The target was YybR, a putative helix-turn-helix transcriptional regulator from Lactobacillales.

Here is its sequence: MVRKIYDCANGCPVETTLQVISGKWKCVILFHLLNNKICRFGELEKLMPGCSRRMLALQLKELELDKIIHKDIYSIMPPITEYTLTELGRTLEPVVVEMNRWGNKYNQILFKNGNELPVDK

We began with this 83-residue minibinder: SKLSPEDEEDVLRMEFEHFYFDEQMAKAKELFEKENAEKGGDSPEAKANYEKDYDKFMDKAWKKAEKKFEDEFEKYKAKQAAQ

Modelled complex:
């Protein structure tokens, strides 16, 4: 997988970030790895019931190829696979934490308005 | 607070499925990239269809892994029950 560099001449560095963390579930995976330090594949699936097992495996593989997470095979029989953040992956903590903080604020707005966005006045 | 026996079996089944999917994914990715290059990988058609075609190959990898992991999981359970 080839990653592009987006800078002021060729786009926005936010695009560089999105290449790495875009996908339905990548930041949710990172959130759980930050909170739990280490997760088995099956534990991540239980934490993320809306994410199919196929999708979870593919998202984890992409994060591994981007060097954001590390996969350890703890046992071969029965197979047990464990995931942790790499040093590089930990540098995304401020990004993931702020995504979560903003999401909580947005949820509060929705709760106040019966799950509808506020009306412009 | 502890996983029920059903939840622990589900987690273990997922671990088997995940393990065999990783094996098949590497093979499917290699075959996909070879076939994509043979179609002219930089052509407008190949670029437009890349993600869709990649998803098809990964779905095949998952289905191959399903046949393998089901057999291995049932063998494992049978061994545990015999002990």
């Amino acid at each position: 997988m080839v990653r592009k560099i987006y800078d002021c001449a060729n786009g926005c560095p936010v695009e560089t970030t999105l290449q790495v963390i875009s996908g339905k579930w990548k930041c949710v995976i990172l959130f759980h790895l930050l909170n739990n330090k280490i997760c088995r594949f099956g534990e991540l699936e239980k934490l993320m019931p809306g994410c199919s097992r196929r999708m979870l495996a593919l998202q984890l593989k992409e994060l591994e190829l981007d060097k954001i997470i590390h996969k350890d095979i703890y046992s071969i029989m029965p197979p047990i696979t464990e995931y942790t953040l790499t040093e590089l992956g930990r540098t995304l903590e401020p990004v993931v934490v702020e995504m979560n903080r903003w999401g909580n604020k947005y949820n509060q707005i929705l709760f106040k308005n019966g799950n509808e966005l506020p009306v412009d006045k | 607070s502890k996983l029920s026996p059903e939840d622990e079996e589900d987690v273990l089944r997922m671990e088997f499925e995940h393990f065999y999917f990783d094996e098949q994914m590497a093979k499917a990715k290699e075959l996909f990239e070879k076939e994509n290059a043979e179609k002219g990988g930089d052509s407008p058609e190949a670029k437009a269809n890349y993600e869709k075609d990649y998803d098809k190959f990964m779905d095949k990898a998952w289905k191959k892994a399903e046949k393998k992991f089901e057999d291995e999981f049932e063998k494992y359970k049978a061994k545990q029950a015999a002990q």

The site on YybR combined a helical surface, including Phe41, Ala57 and Leu58, with neighboring strands and a loop carrying Met77, Pro78 and Pro79. It also offered basic side chains, such as Arg53, Lys61 and Lys71. The binder met it mainly through its first helix, with support from the second.

All the structures and binding outcomes you will meet were computed, and none was measured. Each mutant was compared with the parent sequence, meaning the best design up to that point.

## D22W

Binder Asp22, in the first helix, formed a salt bridge with target Lys71. With tryptophan there, computed binding went down. No reliable pose emerged, so we can only suspect the lost charge or added bulk. Aspartate stayed.

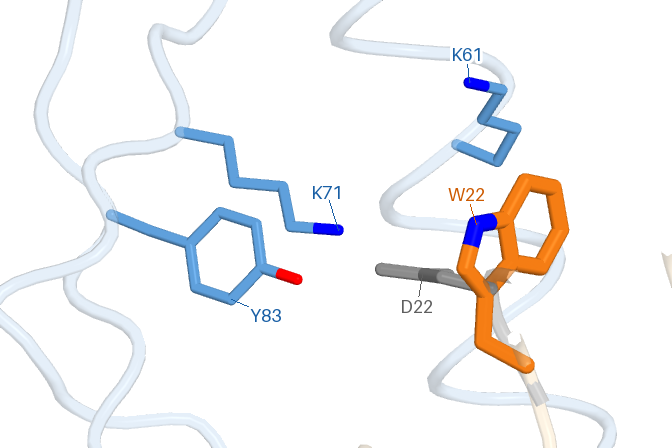
D22W near target Lys61, Lys71 and Tyr83, with the old side chain gray, the new one orange and target residues blue. In every panel, a dashed line is a polar contact in that particular model; a bond that most other predictions lack is treated as absent in the text.

## K29Y

Farther along that helix, tyrosine replaced Lys29, which had no lasting contact with the target. The result was a large predicted gain. The ring lay against target Arg3 and Leu65, probably extending the buried surface. Elsewhere, binder Asp22 gained a salt bridge to target Lys61, while bridges to target Lys46 disappeared. This mutant became the parent sequence.

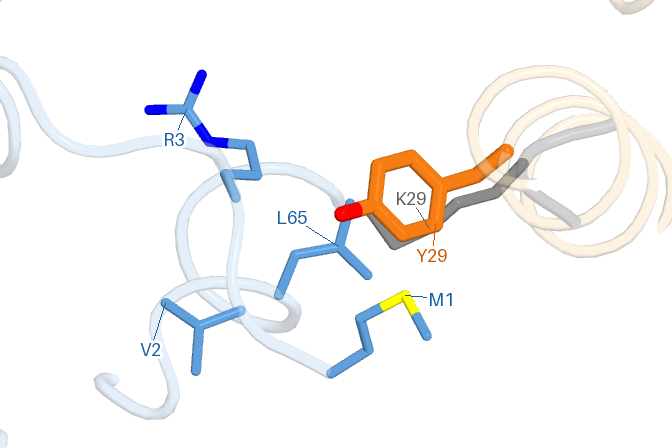
K29Y near target Met1, Arg3 and Leu65, with the old binder laid onto the new pose.

## M58L

In the binder's second helix, Met58 rested on the target's Leu58. Substituting leucine was predicted to be harmful, and methionine was retained. The contact survived, so perhaps a branched side chain fitted less comfortably than a flexible one.

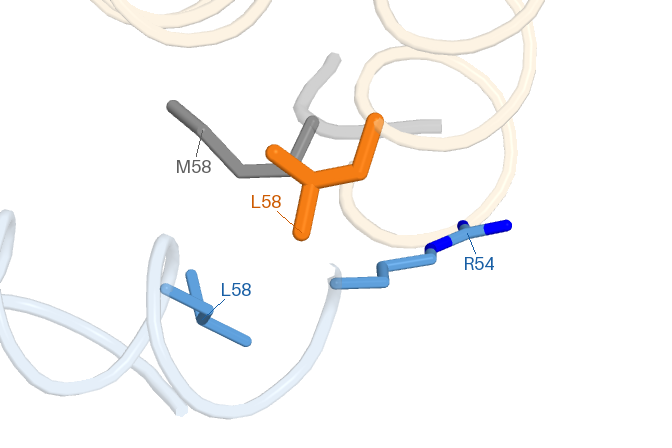
M58L beside target Arg54 and Leu58.

## A26L

Back in the first helix, Ala26 only grazed target Lys61. Its leucine mutant was far inferior by the score and was dropped. Leucine found no stable partner on the target, and the contacts did not explain so large a loss.

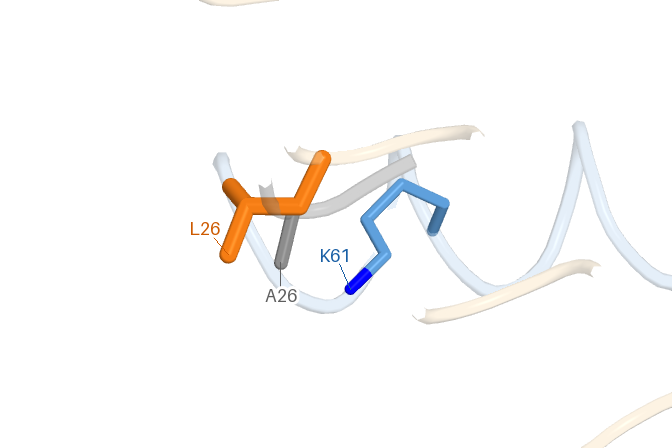
A26L beside target Lys61.

## D22E

Binder Asp22 now bridged target Lys61 and Lys71. What about glutamate, one carbon longer? Computed binding went down sharply, so aspartate remained. Both bridges persisted, but the close packing against Lys71 was gone, as was binder Phe19's contact with target Ile73. Geometry apparently mattered alongside charge.

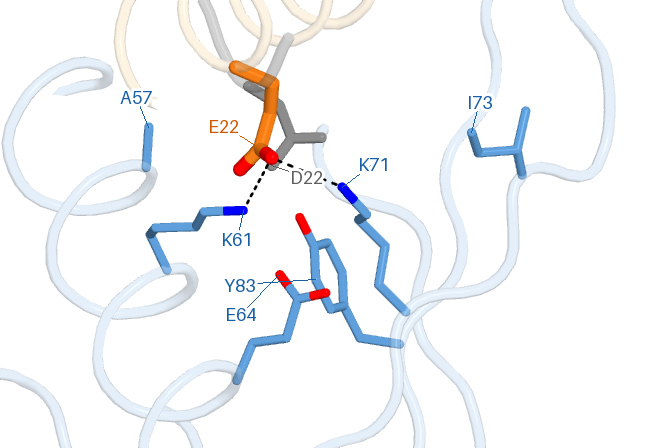
D22E among target Lys61, Glu64, Lys71 and Ile73.

## E17S

Glu17, in the first helix, made a salt bridge with target Arg53. Shortening it to serine brought a large predicted loss, and the mutant was set aside. Serine held no steady target contact, presumably because it could not reach the arginine.

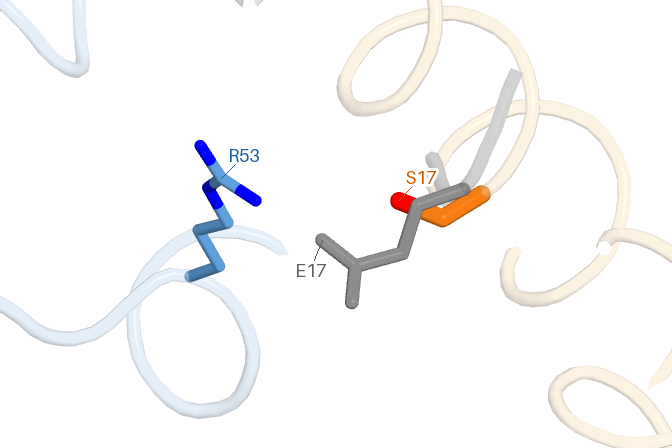
E17S beside target Arg53.

## E15W

Nearby, binder Glu15 hydrogen-bonded to the backbone of target Gly42. Tryptophan in its place was predicted to be very harmful and was rejected. The binder could not be placed with confidence, though a bulky ring would plausibly struggle where a carboxylate had met the backbone.

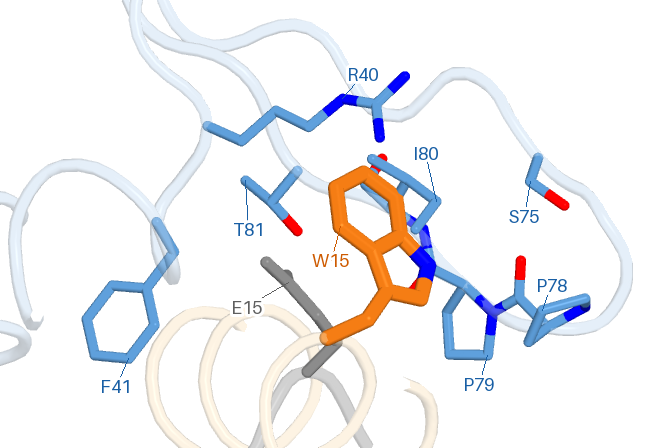
E15W laid onto the earlier design's pose, near target Arg40, Phe41, Ile80 and Thr81.

## E17K

Next, lysine reversed the charge of binder Glu17, the partner of target Arg53. Computed binding fell steeply, leaving the parent sequence unchanged. Lysine made no persistent target contact, as we might expect of one positive group facing another.

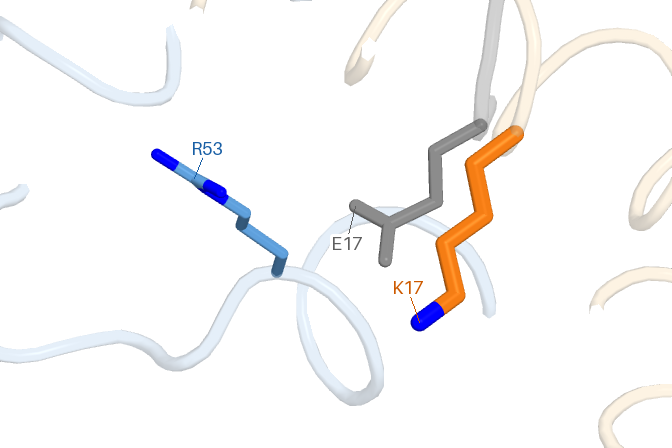
E17K beside target Arg53.

## K47S

Lys47, in the second helix, had no regular target partner and was changed to serine. This was predicted to be harmless, but offered no clear gain and was not kept. Serine also stayed free of the target, which probably explains the indifference despite some contact changes elsewhere.

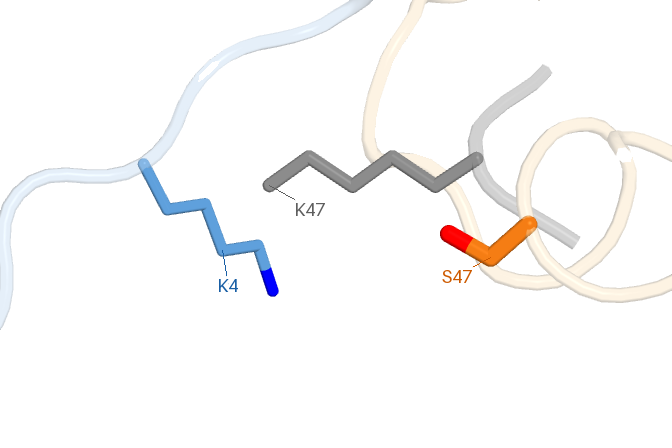
K47S with target Lys4.

## M58E

Glutamate then replaced binder Met58, which lay against target Leu58. The mutant was inferior by the score and went no further. Glutamate still touched the leucine, but a charge likely suited that greasy neighbor poorly. Binder Asp22 also lost its bridge to target Lys61.

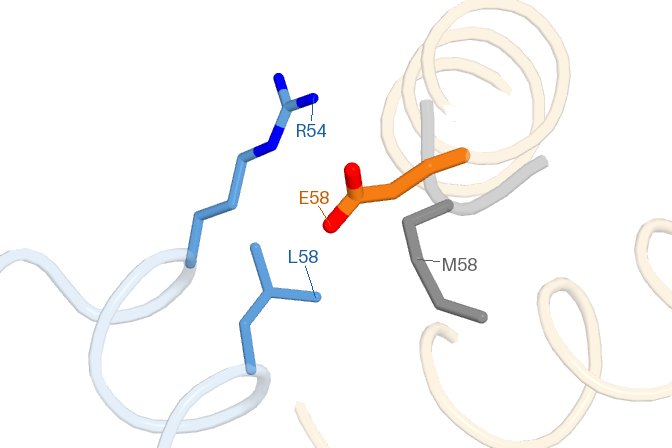
M58E beside target Arg54 and Leu58.

## L12Y

Early in the first helix, Leu12 leaned on Pro78 of the target's loop. Tyrosine there gave a predicted loss, so leucine stayed. The ring still met Pro78, but binder Phe16 lost touch with target Pro79, suggesting that the extra bulk disturbed neighboring packing.

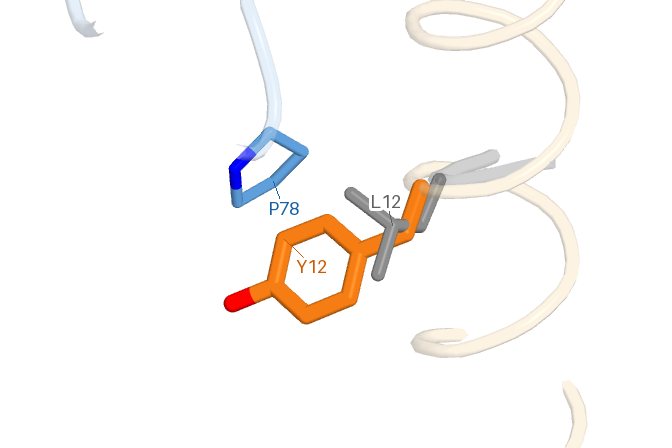
L12Y beside target Pro78.

## M58G

Glycine removed the side chain with which binder Met58 covered target Leu58. The predicted loss was large, and the substitution was discarded. Glycine merely brushed target Arg54 and Leu58, while binder Met25 came away from target Ala57 and Lys61. Lost packing and a less stable helix could both have contributed.

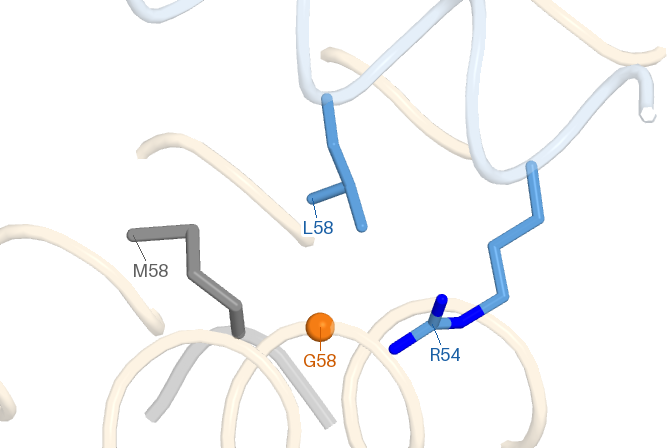
M58G beside target Arg54 and Leu58.

## H18F

His18, midway along the first helix, nestled against target Phe41, Ala57 and Thr81 and hydrogen-bonded to target Tyr83. Phenylalanine there was far inferior by the score, so histidine remained. The new ring touched all those residues but could not make the hydrogen bond, a likely source of the penalty.

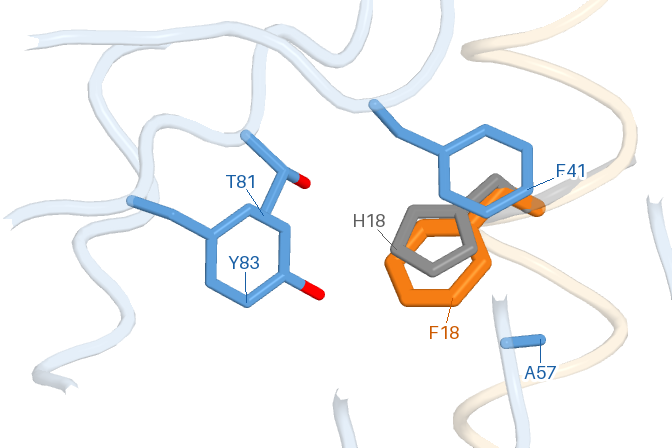
H18F among target Phe41, Ala57, Thr81 and Tyr83.

## M25E

Met25, also in the first helix, contacted target Ala57, Leu58 and Lys61. Changing it to glutamate sent computed binding far down, and the parent sequence stood. The pose shifted, with the new glutamate pairing with target Arg53 and binder Glu17 losing that bridge. A largely nonpolar patch probably could not accommodate the charge.

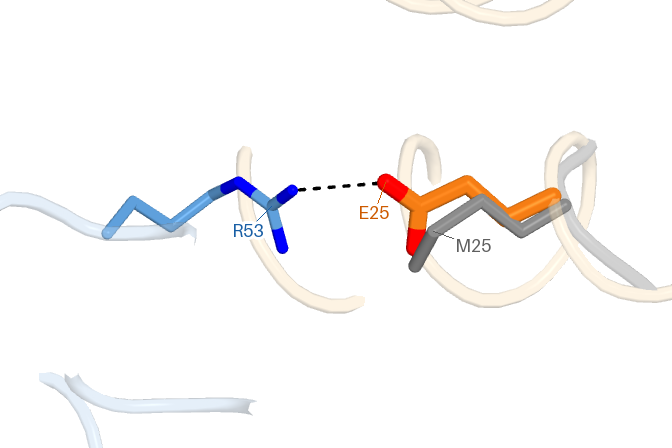
M25E near target Arg53, with the old binder laid onto the new pose.

## H18K

Could lysine stand in for binder His18 among target Phe41, Ala57, Thr81 and Tyr83? It was predicted to be very harmful and was not adopted. Lysine kept the hydrogen bond to Tyr83, but lost Thr81 and brought positive charge near target Lys71. The pocket seemed to need both histidine's shape and its polarity.

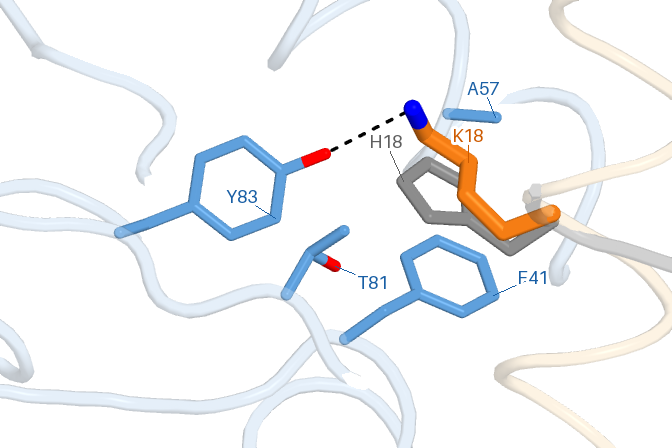
H18K among target Phe41, Ala57, Thr81 and Tyr83.

## D22Y

Tyrosine took the place of binder Asp22, the partner of target Lys61 and Lys71. A large predicted loss followed, and aspartate was kept. Tyrosine touched Lys71 and hydrogen-bonded to target Glu64, apparently poor compensation for the missing salt bridges.

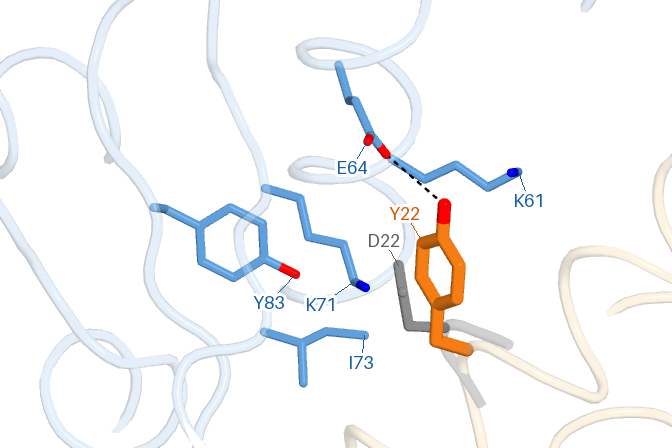
D22Y among target Lys61, Glu64 and Lys71.

## F19Y

Phe19, in the first helix, sat against target Ile73 and Pro79. With tyrosine, computed binding was essentially unchanged, and the parent sequence was retained. The ring kept both partners, so the added hydroxyl seemed to contribute little.

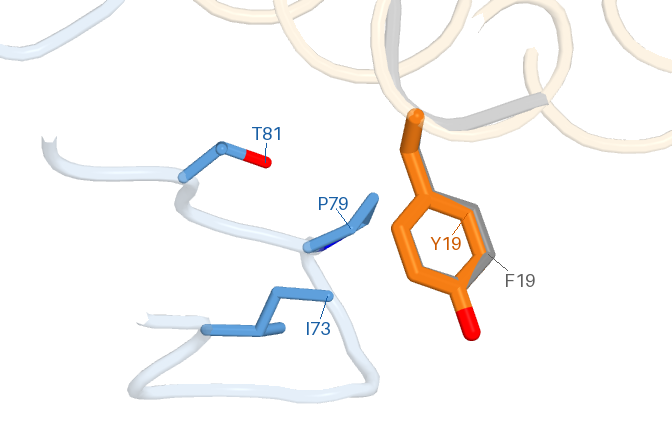
F19Y near target Ile73, Pro79 and Thr81.

## E17Q

Glutamine replaced binder Glu17, neutralizing the side chain that bridged to target Arg53. Computed binding went up, and this mutant became the parent sequence. Glutamine hydrogen-bonded to Arg53. Taken with serine and lysine, this suggested that reach and a hydrogen-bond acceptor mattered more than negative charge. Binder Arg13 also no longer sat near target Arg53, and binder Tyr54 gained contact with target Met1, so the source of the gain remained uncertain.

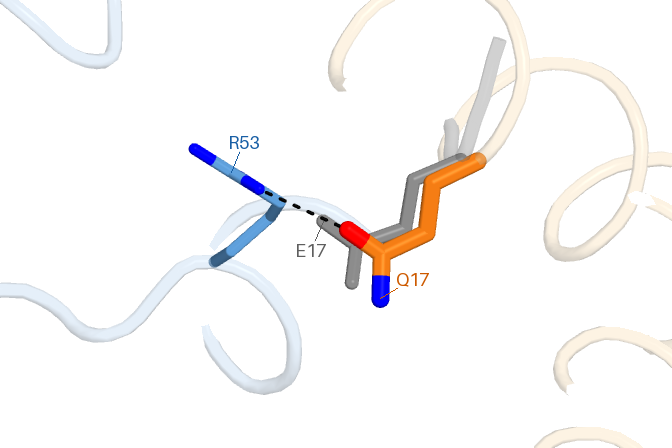
E17Q beside target Arg53.

## What the predictions favor

The best design overall carried K29Y/E17Q and was far superior to the start by the score, with a confidently modelled interface.

Here is its sequence: SKLSPEDEEDVLRMEFQHFYFDEQMAKAYELFEKENAEKGGDSPEAKANYEKDYDKFMDKAWKKAEKKFEDEFEKYKAKQAAQ

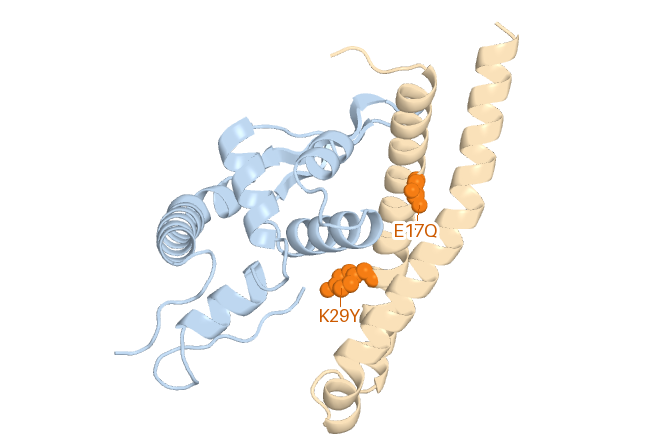
The whole final complex, with the target pale blue, the binder pale orange and the K29Y/E17Q side chains as orange spheres.

So what did YybR want from a binder? The predictions favored closely fitted polar groups along the first helix: Glu15 at the backbone of target Gly42, Gln17 reaching target Arg53, His18 bonding to target Tyr83, and a short, acidic Asp22 between target Lys61 and Lys71.

Around these, they favored nonpolar and aromatic packing. That meant leucine at binder position 12 against the proline loop, phenylalanine or tyrosine at 19, methionines at 25 and 58 over target Leu58, and tyrosine at 29 reaching target Leu65.

They argued against extra bulk at binder positions 12, 15, 22 and 26, a short or positive side chain at 17, phenylalanine or lysine at 18, negative charge at 25 or 58, and leucine or glycine at 58. Even conservative substitutions could lower computed binding, so length and shape deserve as much attention here as charge.